# Editing a minibinder against 3-deoxy-manno-octulosonate cytidylyltransferase

The target was bacterial 3-deoxy-manno-octulosonate cytidylyltransferase.

Target sequence: MQGDEPFIQPELLDGLITRWKETRCPLVTAVSRIATAERLHAASVVKVVRAENGAAIYFSRSPIPHLRGVDPAEWVARRDYWVHIGVYGYDRATLAGYAQLTPTELEATESLEQLRFLAHGQTFQTVVTDYHPVAIDTPEDLEVARKMV

Starting binder sequence: SEEEEEEEEFEFLFYALLFQAIRHEFGEDDYARDPKKRKKFDKLIVKYLKEMDPKRKELKKLRKELRKEGKKFTSKDLMDAFKEFVEEIEKENQ

Folding the sequences together gives this model.
Amino acid sequence: MQGDEPFIQPELLDGLITRWKETRCPLVTAVSRIATAERLHAASVVKVVRAENGAAIYFSRSPIPHLRGVDPAEWVARRDYWVHIGVYGYDRATLAGYAQLTPTELEATESLEQLRFLAHGQTFQTVVTDYHPVAIDTPEDLEVARKMV
Amino acid sequence: SEEEEEEEEFEFLFYALLFQAIRHEFGEDDYARDPKKRKKFDKLIVKYLKEMDPKRKELKKLRKELRKEGKKFTSKDLMDAFKEFVEEIEKENQ
Repeated sequence: MQGDEPFIQPELLDGLITRWKETRCPLVTAVSRIATAERLHAASVVKVVRAENGAAIYFSRSPIPHLRGVDPAEWVARRDYWVHIGVYGYDRATLAGYAQLTPTELEATESLEQLRFLAHGQTFQTVVTDYHPVAIDTPEDLEVARKMV
Repeated sequence: SEEEEEEEEFEFLFYALLFQAIRHEFGEDDYARDPKKRKKFDKLIVKYLKEMDPKRKELKKLRKELRKEGKKFTSKDLMDAFKEFVEEIEKENQ
């Protein structure tokens, strides 16, 4: 995923700031609603369970939370599920601290870098957005992004 | 104070953009399961934090100068400046 380098969309950055100001959490990331069962159950899609105050409880490639007694195909119709949008707001100390934190089995198991913070007991706050960076993974994607002026 | 809040917002935005730049230079998804790639990524964070300190100070000075002229330093201005800094660092590392 190489398409996010030059720009985070301004609206997404503004969302991160707004959420940081609301919570004063030094670690903020973004989520959006998952609309389809296909995306919910795809291991390439990172799911987030959120606390009532918006904090991320956990990130997983598995479809979380479990909806007991309901056909998995129906889960997205019955409640909100959240995908992680891989942009972050940090203060300097938090970002420097990431490199100082001992790598964790949890981040390796899920192959999710943000889990190092959670595994060491730190909290993310989340902002809800429908907006995401343009993904540029191939030469074809790059050509599309150039035409989106 | 309004000036103090604007400084905190600037710092927050700067480091959000810095992390994005680090991920872009690193260029690898699915790296957290690989001990060697994790170590390389962690070293890149330390490197960029050091290299970007003078550029952050440069932008803070510019922002203060614009404020004296009654002009604001917007999120777009920071994003544009950041793109230039990344290009400079990439050129210097070649």

All structures and binding effects described here, however plausible, were computed rather than measured.

## Design 1: D to M at 30, A to V at 32

Engineered into the starting binder, the first parent, D to M at position 30 and A to V at position 32 loosened predicted binding. Both lay in a binder loop. M30 lost the aspartate's hydrogen bond to target S111, while V32 kept target S111 and E113 but lost E107 and L112. The lost bond or the added bulk could have been responsible.

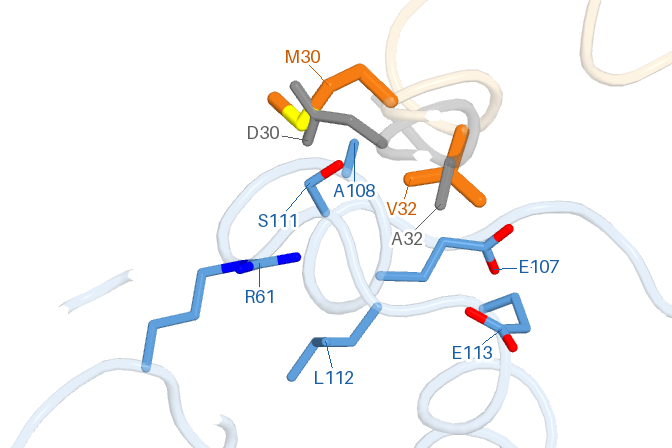
The edits at binder positions 30 and 32 near target E107, S111, L112 and E113, with old side chains gray, new ones orange and target residues blue. In every panel, a dashed line is a polar contact in that particular model; the text counts only contacts that most of the models share.

## Design 2: A to W at 16, D to N at 42

Predicted binding with A to W at position 16 and D to N at position 42 worsened greatly. In the first helix, W16 pressed against target I8, L13, L16, Y88 and G89 and hydrogen-bonded to the Y88 backbone, where alanine had made only glancing contact. In the second helix, neutral N42 lost the salt bridge to target R116. That loss, or crowding by tryptophan, may have outweighed the new contacts.

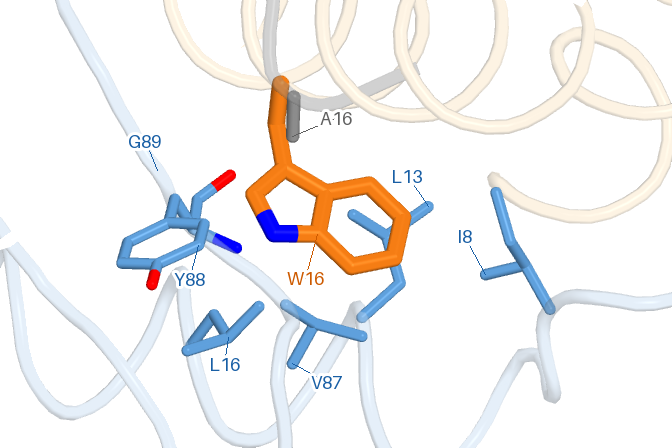
A to W at binder position 16, with target I8, L13, L16, Y88 and G89.

## Design 3: H to N at 24

With the parent as the baseline, H to N at position 24 left predicted affinity about level. At the end of the first helix, histidine had grazed target Q2 and asparagine grazed target E5, so there was apparently little to lose.

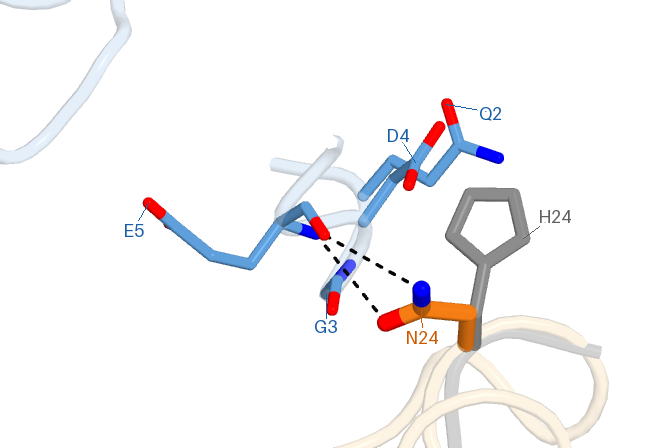
H to N at binder position 24, with target Q2 through E5.

## Design 4: L to F at 18, E to R at 28

With L to F at position 18 and E to R at position 28, the modelled complex seemed more loosely bound. F18 met target L95 as leucine had, and loop position 28 had no lasting target contact with either charge. Binder I45 lost target A99, perhaps displaced by the larger ring, but the contacts offered no clear explanation.

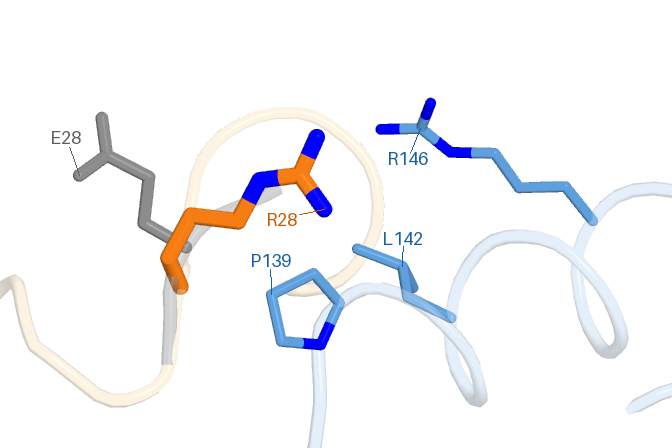
E to R at binder position 28, with target P139, L142 and R146.

## Design 5: E to D at 9, R to F at 33

Introduced into the parent, E to D at position 9 and R to F at position 33 weakened predicted binding. The shorter D9 kept the salt bridge to target K21 but no longer lay against its side chain. F33 retained the arginine's contacts with target A108 and S111. Binder E8 also lost its salt bridge to target R24, suggesting a disturbed first helix, though neither edit was isolated.

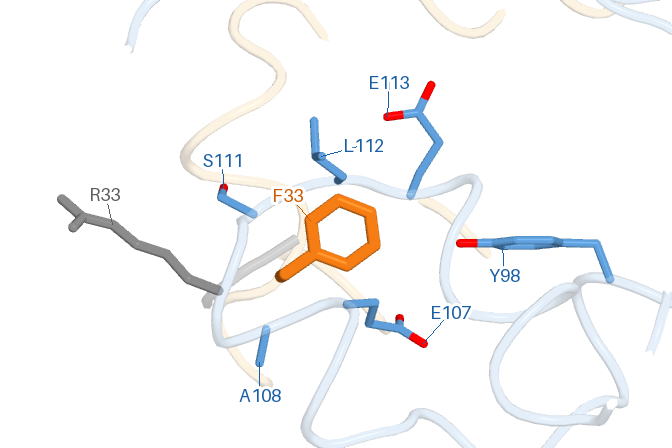
R to F at binder position 33, with target E107, A108, S111 and E113.

## Design 6: E to D at 5, D to I at 29

Predicted binding with E to D at position 5 and D to I at position 29 held. D5 gave up the salt bridge to target K21, and loop position 29 stayed out of regular contact. Binder D30 gained a salt bridge to target R61, so the lost pairing was either dispensable or offset.

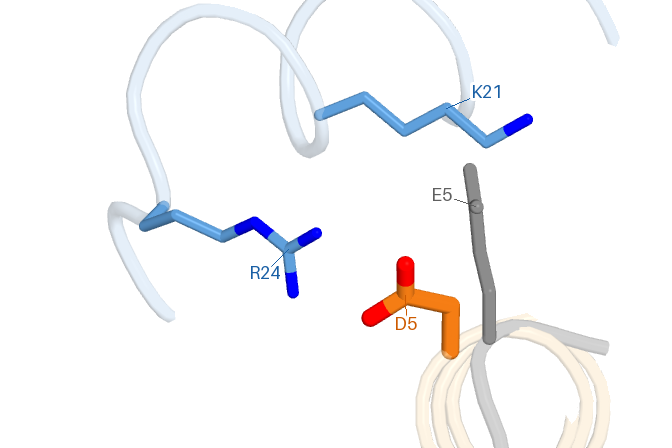
E to D at binder position 5, with target K21 and R24.

## Design 7: E to R at 5, F to M at 12

Relative to the parent, E to R at position 5 and F to M at position 12 kept predicted affinity near baseline. R5 lost the bridge to target K21, again suggesting that it mattered little. M12 kept target I17, W20 and G89, lost L16 and V28, and gained Y90. A flexible hydrophobic side chain could apparently replace the ring in this setting.

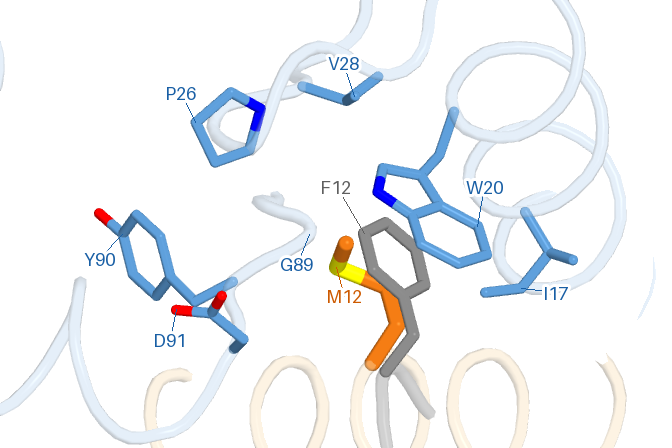
F to M at binder position 12, with target I17, W20, V28, G89 and Y90.

## Design 8: K to M at 83

With K to M at position 83, the modelled complex seemed about as tightly bound. This third-helix residue brushed target F7 as lysine and target P6 as methionine, probably too lightly for either to matter.

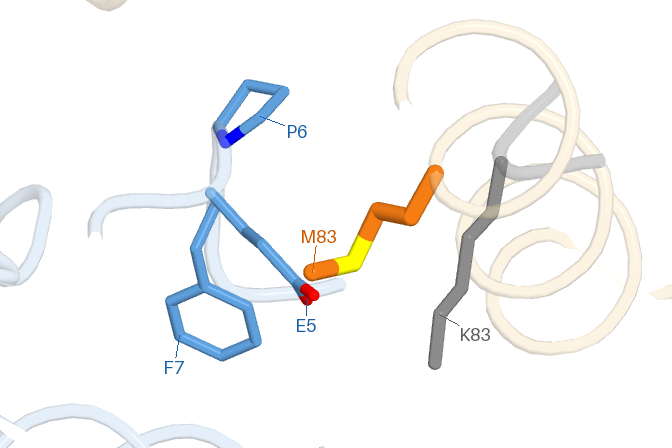
K to M at binder position 83, with target E5, P6 and F7.

## Design 9: Y to E at 31

Engineered into the parent, Y to E at position 31 loosened predicted binding. The loop tyrosine had rested against target E113, and glutamate put a like charge beside it. Repulsion was the likely cause, consistent with binder A32 and R33 losing target E113 and A108, respectively. The salt bridge from binder D53 to target R92 also disappeared.

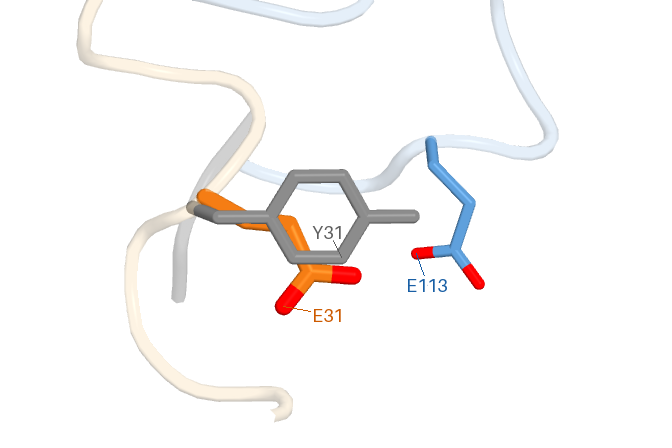
Y to E at binder position 31, with target E113.

## Design 10: A to I at 32, R to K at 33

Predicted binding with A to I at position 32 and R to K at position 33 worsened. I32 gained target A108 but lost L112, and K33 only skimmed target A108 and S111. As with valine, a branched residue at 32 coincided with binder R38 losing target E107. This hinted at limited room, although both designs carried a second edit.

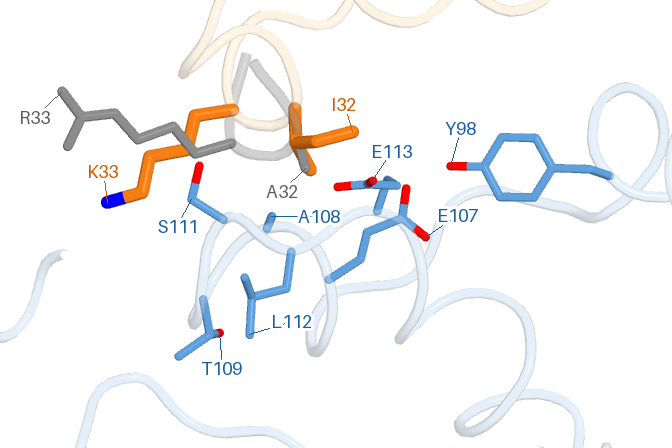
The edits at binder positions 32 and 33, with target E107, A108, S111, L112 and E113.

## Design 11: E to S at 9, E to Q at 28

Against the parent, E to S at position 9 and E to Q at position 28 kept predicted affinity about level. S9 still touched target I17 and replaced the salt bridge to target K21 with a hydrogen bond, which apparently sufficed. Q28, like glutamate, found no consistent partner.

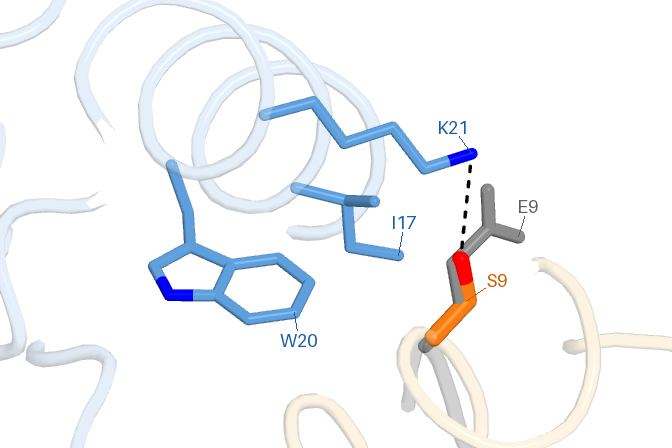
E to S at binder position 9, with target I17, W20 and K21.

## Design 12: L to T at 13

With L to T at position 13, the modelled complex seemed more tightly bound, and this design became the parent. Threonine kept leucine's contacts with target L13 and I17. Along the same helix, binder F12 traded target L16 and I17 for D91, while binder F19 and Q20 reached target Y98 and V87, respectively. The smaller side chain may have let the helix settle differently.

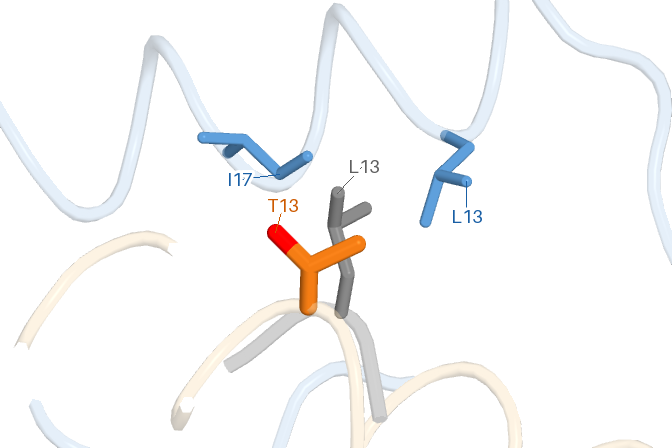
L to T at binder position 13, with target L13 and I17.

## Design 13: K to M at 83

Introduced into the T13 parent, K to M at position 83 preserved predicted binding. Methionine now lay against target P6 and F7, where lysine had only skirted that loop, but binder F12 lost target V28. The added hydrophobic contact brought no evident net benefit.

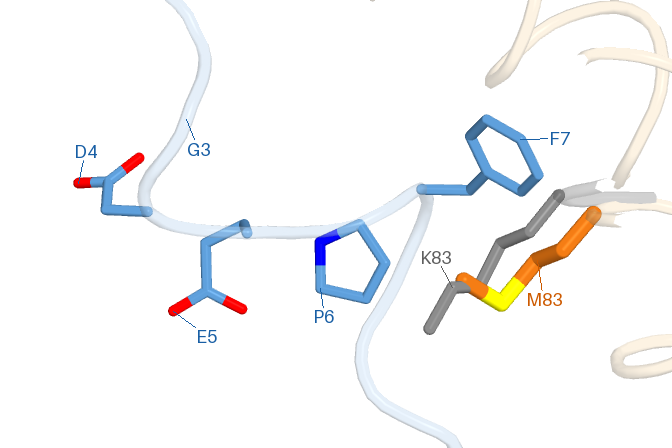
K to M at binder position 83, with target G3 through F7.

## Design 14: F to M at 12, L to F at 18

Predicted binding with F to M at position 12 and L to F at position 18 worsened sharply. M12 kept only target W20, losing V28, G89, Y90 and D91, while F18 still met target L95. Binder Q20 lost its hydrogen bond to the target Y88 backbone. Since methionine had been tolerated earlier, the loss may have reflected F18, the new T13 background or their combination with M12.

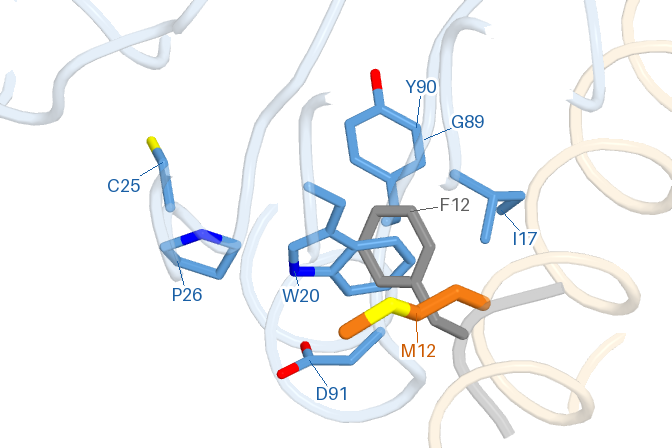
F to M at binder position 12, with target W20, G89, Y90 and D91.

## Design 15: R to S at 33

With the parent as the baseline, R to S at position 33 left predicted affinity essentially unchanged. Serine kept the contact with target A108 and the hydrogen bond from its own backbone to target S111. That bond needed no particular side chain, which may explain why arginine was dispensable.

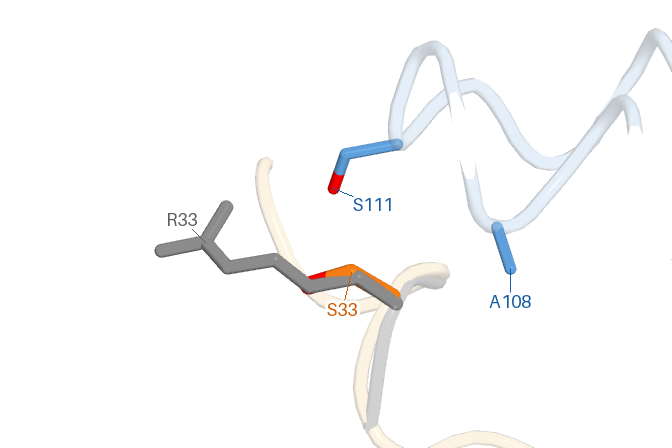
R to S at binder position 33, with target A108 and S111.

## Design 16: E to A at 25, Y to N at 31

With E to A at position 25 and Y to N at position 31, the modelled complex seemed more tightly bound, and both edits were kept. Position 25 had no lasting target contact before or after, and N31 gave up tyrosine's contact with target E113. Binder R23 now reached E113, and binder L17 and Q20 met target F7. Neutral asparagine may have made room without glutamate's repulsion, and alanine may have stabilized the first helix, but their contributions could not be separated.

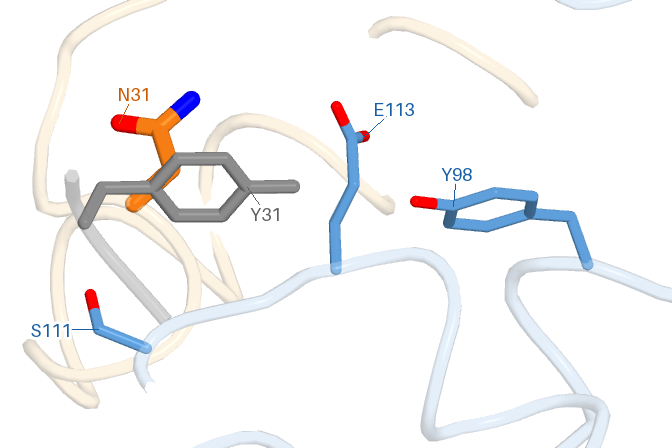
Y to N at binder position 31, with target Y98, S111 and E113.

## The final design

The best design came from design 16 and carried L to T at position 13, E to A at position 25 and Y to N at position 31. Its predicted binding was far better than that of the starting binder, and its interface was modelled with confidence.

Final sequence: SEEEEEEEEFEFTFYALLFQAIRHAFGEDDNARDPKKRKKFDKLIVKYLKEMDPKRKELKKLRKELRKEGKKFTSKDLMDAFKEFVEEIEKENQ

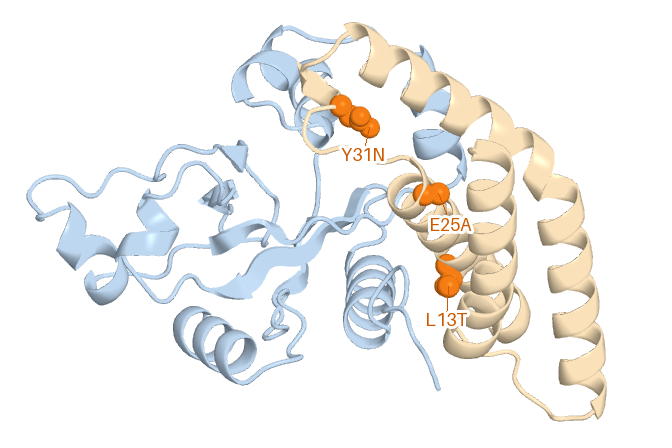
The whole final complex, with the target pale blue, the binder pale orange and the side chains that differ from the start as orange spheres.

## What the target wants from a binder

The predictions favored a largely hydrophobic interface built around the first helix. Binder F12 lay against target W20, G89 and Y90, and small T13 against target L13 and I17. Binder F19, I45 and L49 covered the patch around target L95, while binder L17, M79, F82 and V86 gathered around target F7. Many of these positions were never varied, so their importance was inferred from structure alone.

Polar partners completed the modelled interface. Binder E8, E9, D42 and D53 formed salt bridges with target R24, K21, R116 and R92, respectively, although serine also served at position 9. Binder R23 paired with target E113, and binder Q20 hydrogen-bonded to the target Y88 backbone. In the loop, the predictions favored a neutral residue at 31 and alanine at 32, while positions 5, 24, 29, 33 and 83 each tolerated some change.

The clearest feature to avoid was a negative charge at binder position 31, beside target E113. Larger residues at 16, 18 or 32 and loss of the acid at 30 or 42 also accompanied weaker predicted binding, though only in paired edits. Overall, the predictions favored modest side chains that appeared to let the helices settle over bulky ones that added local contacts.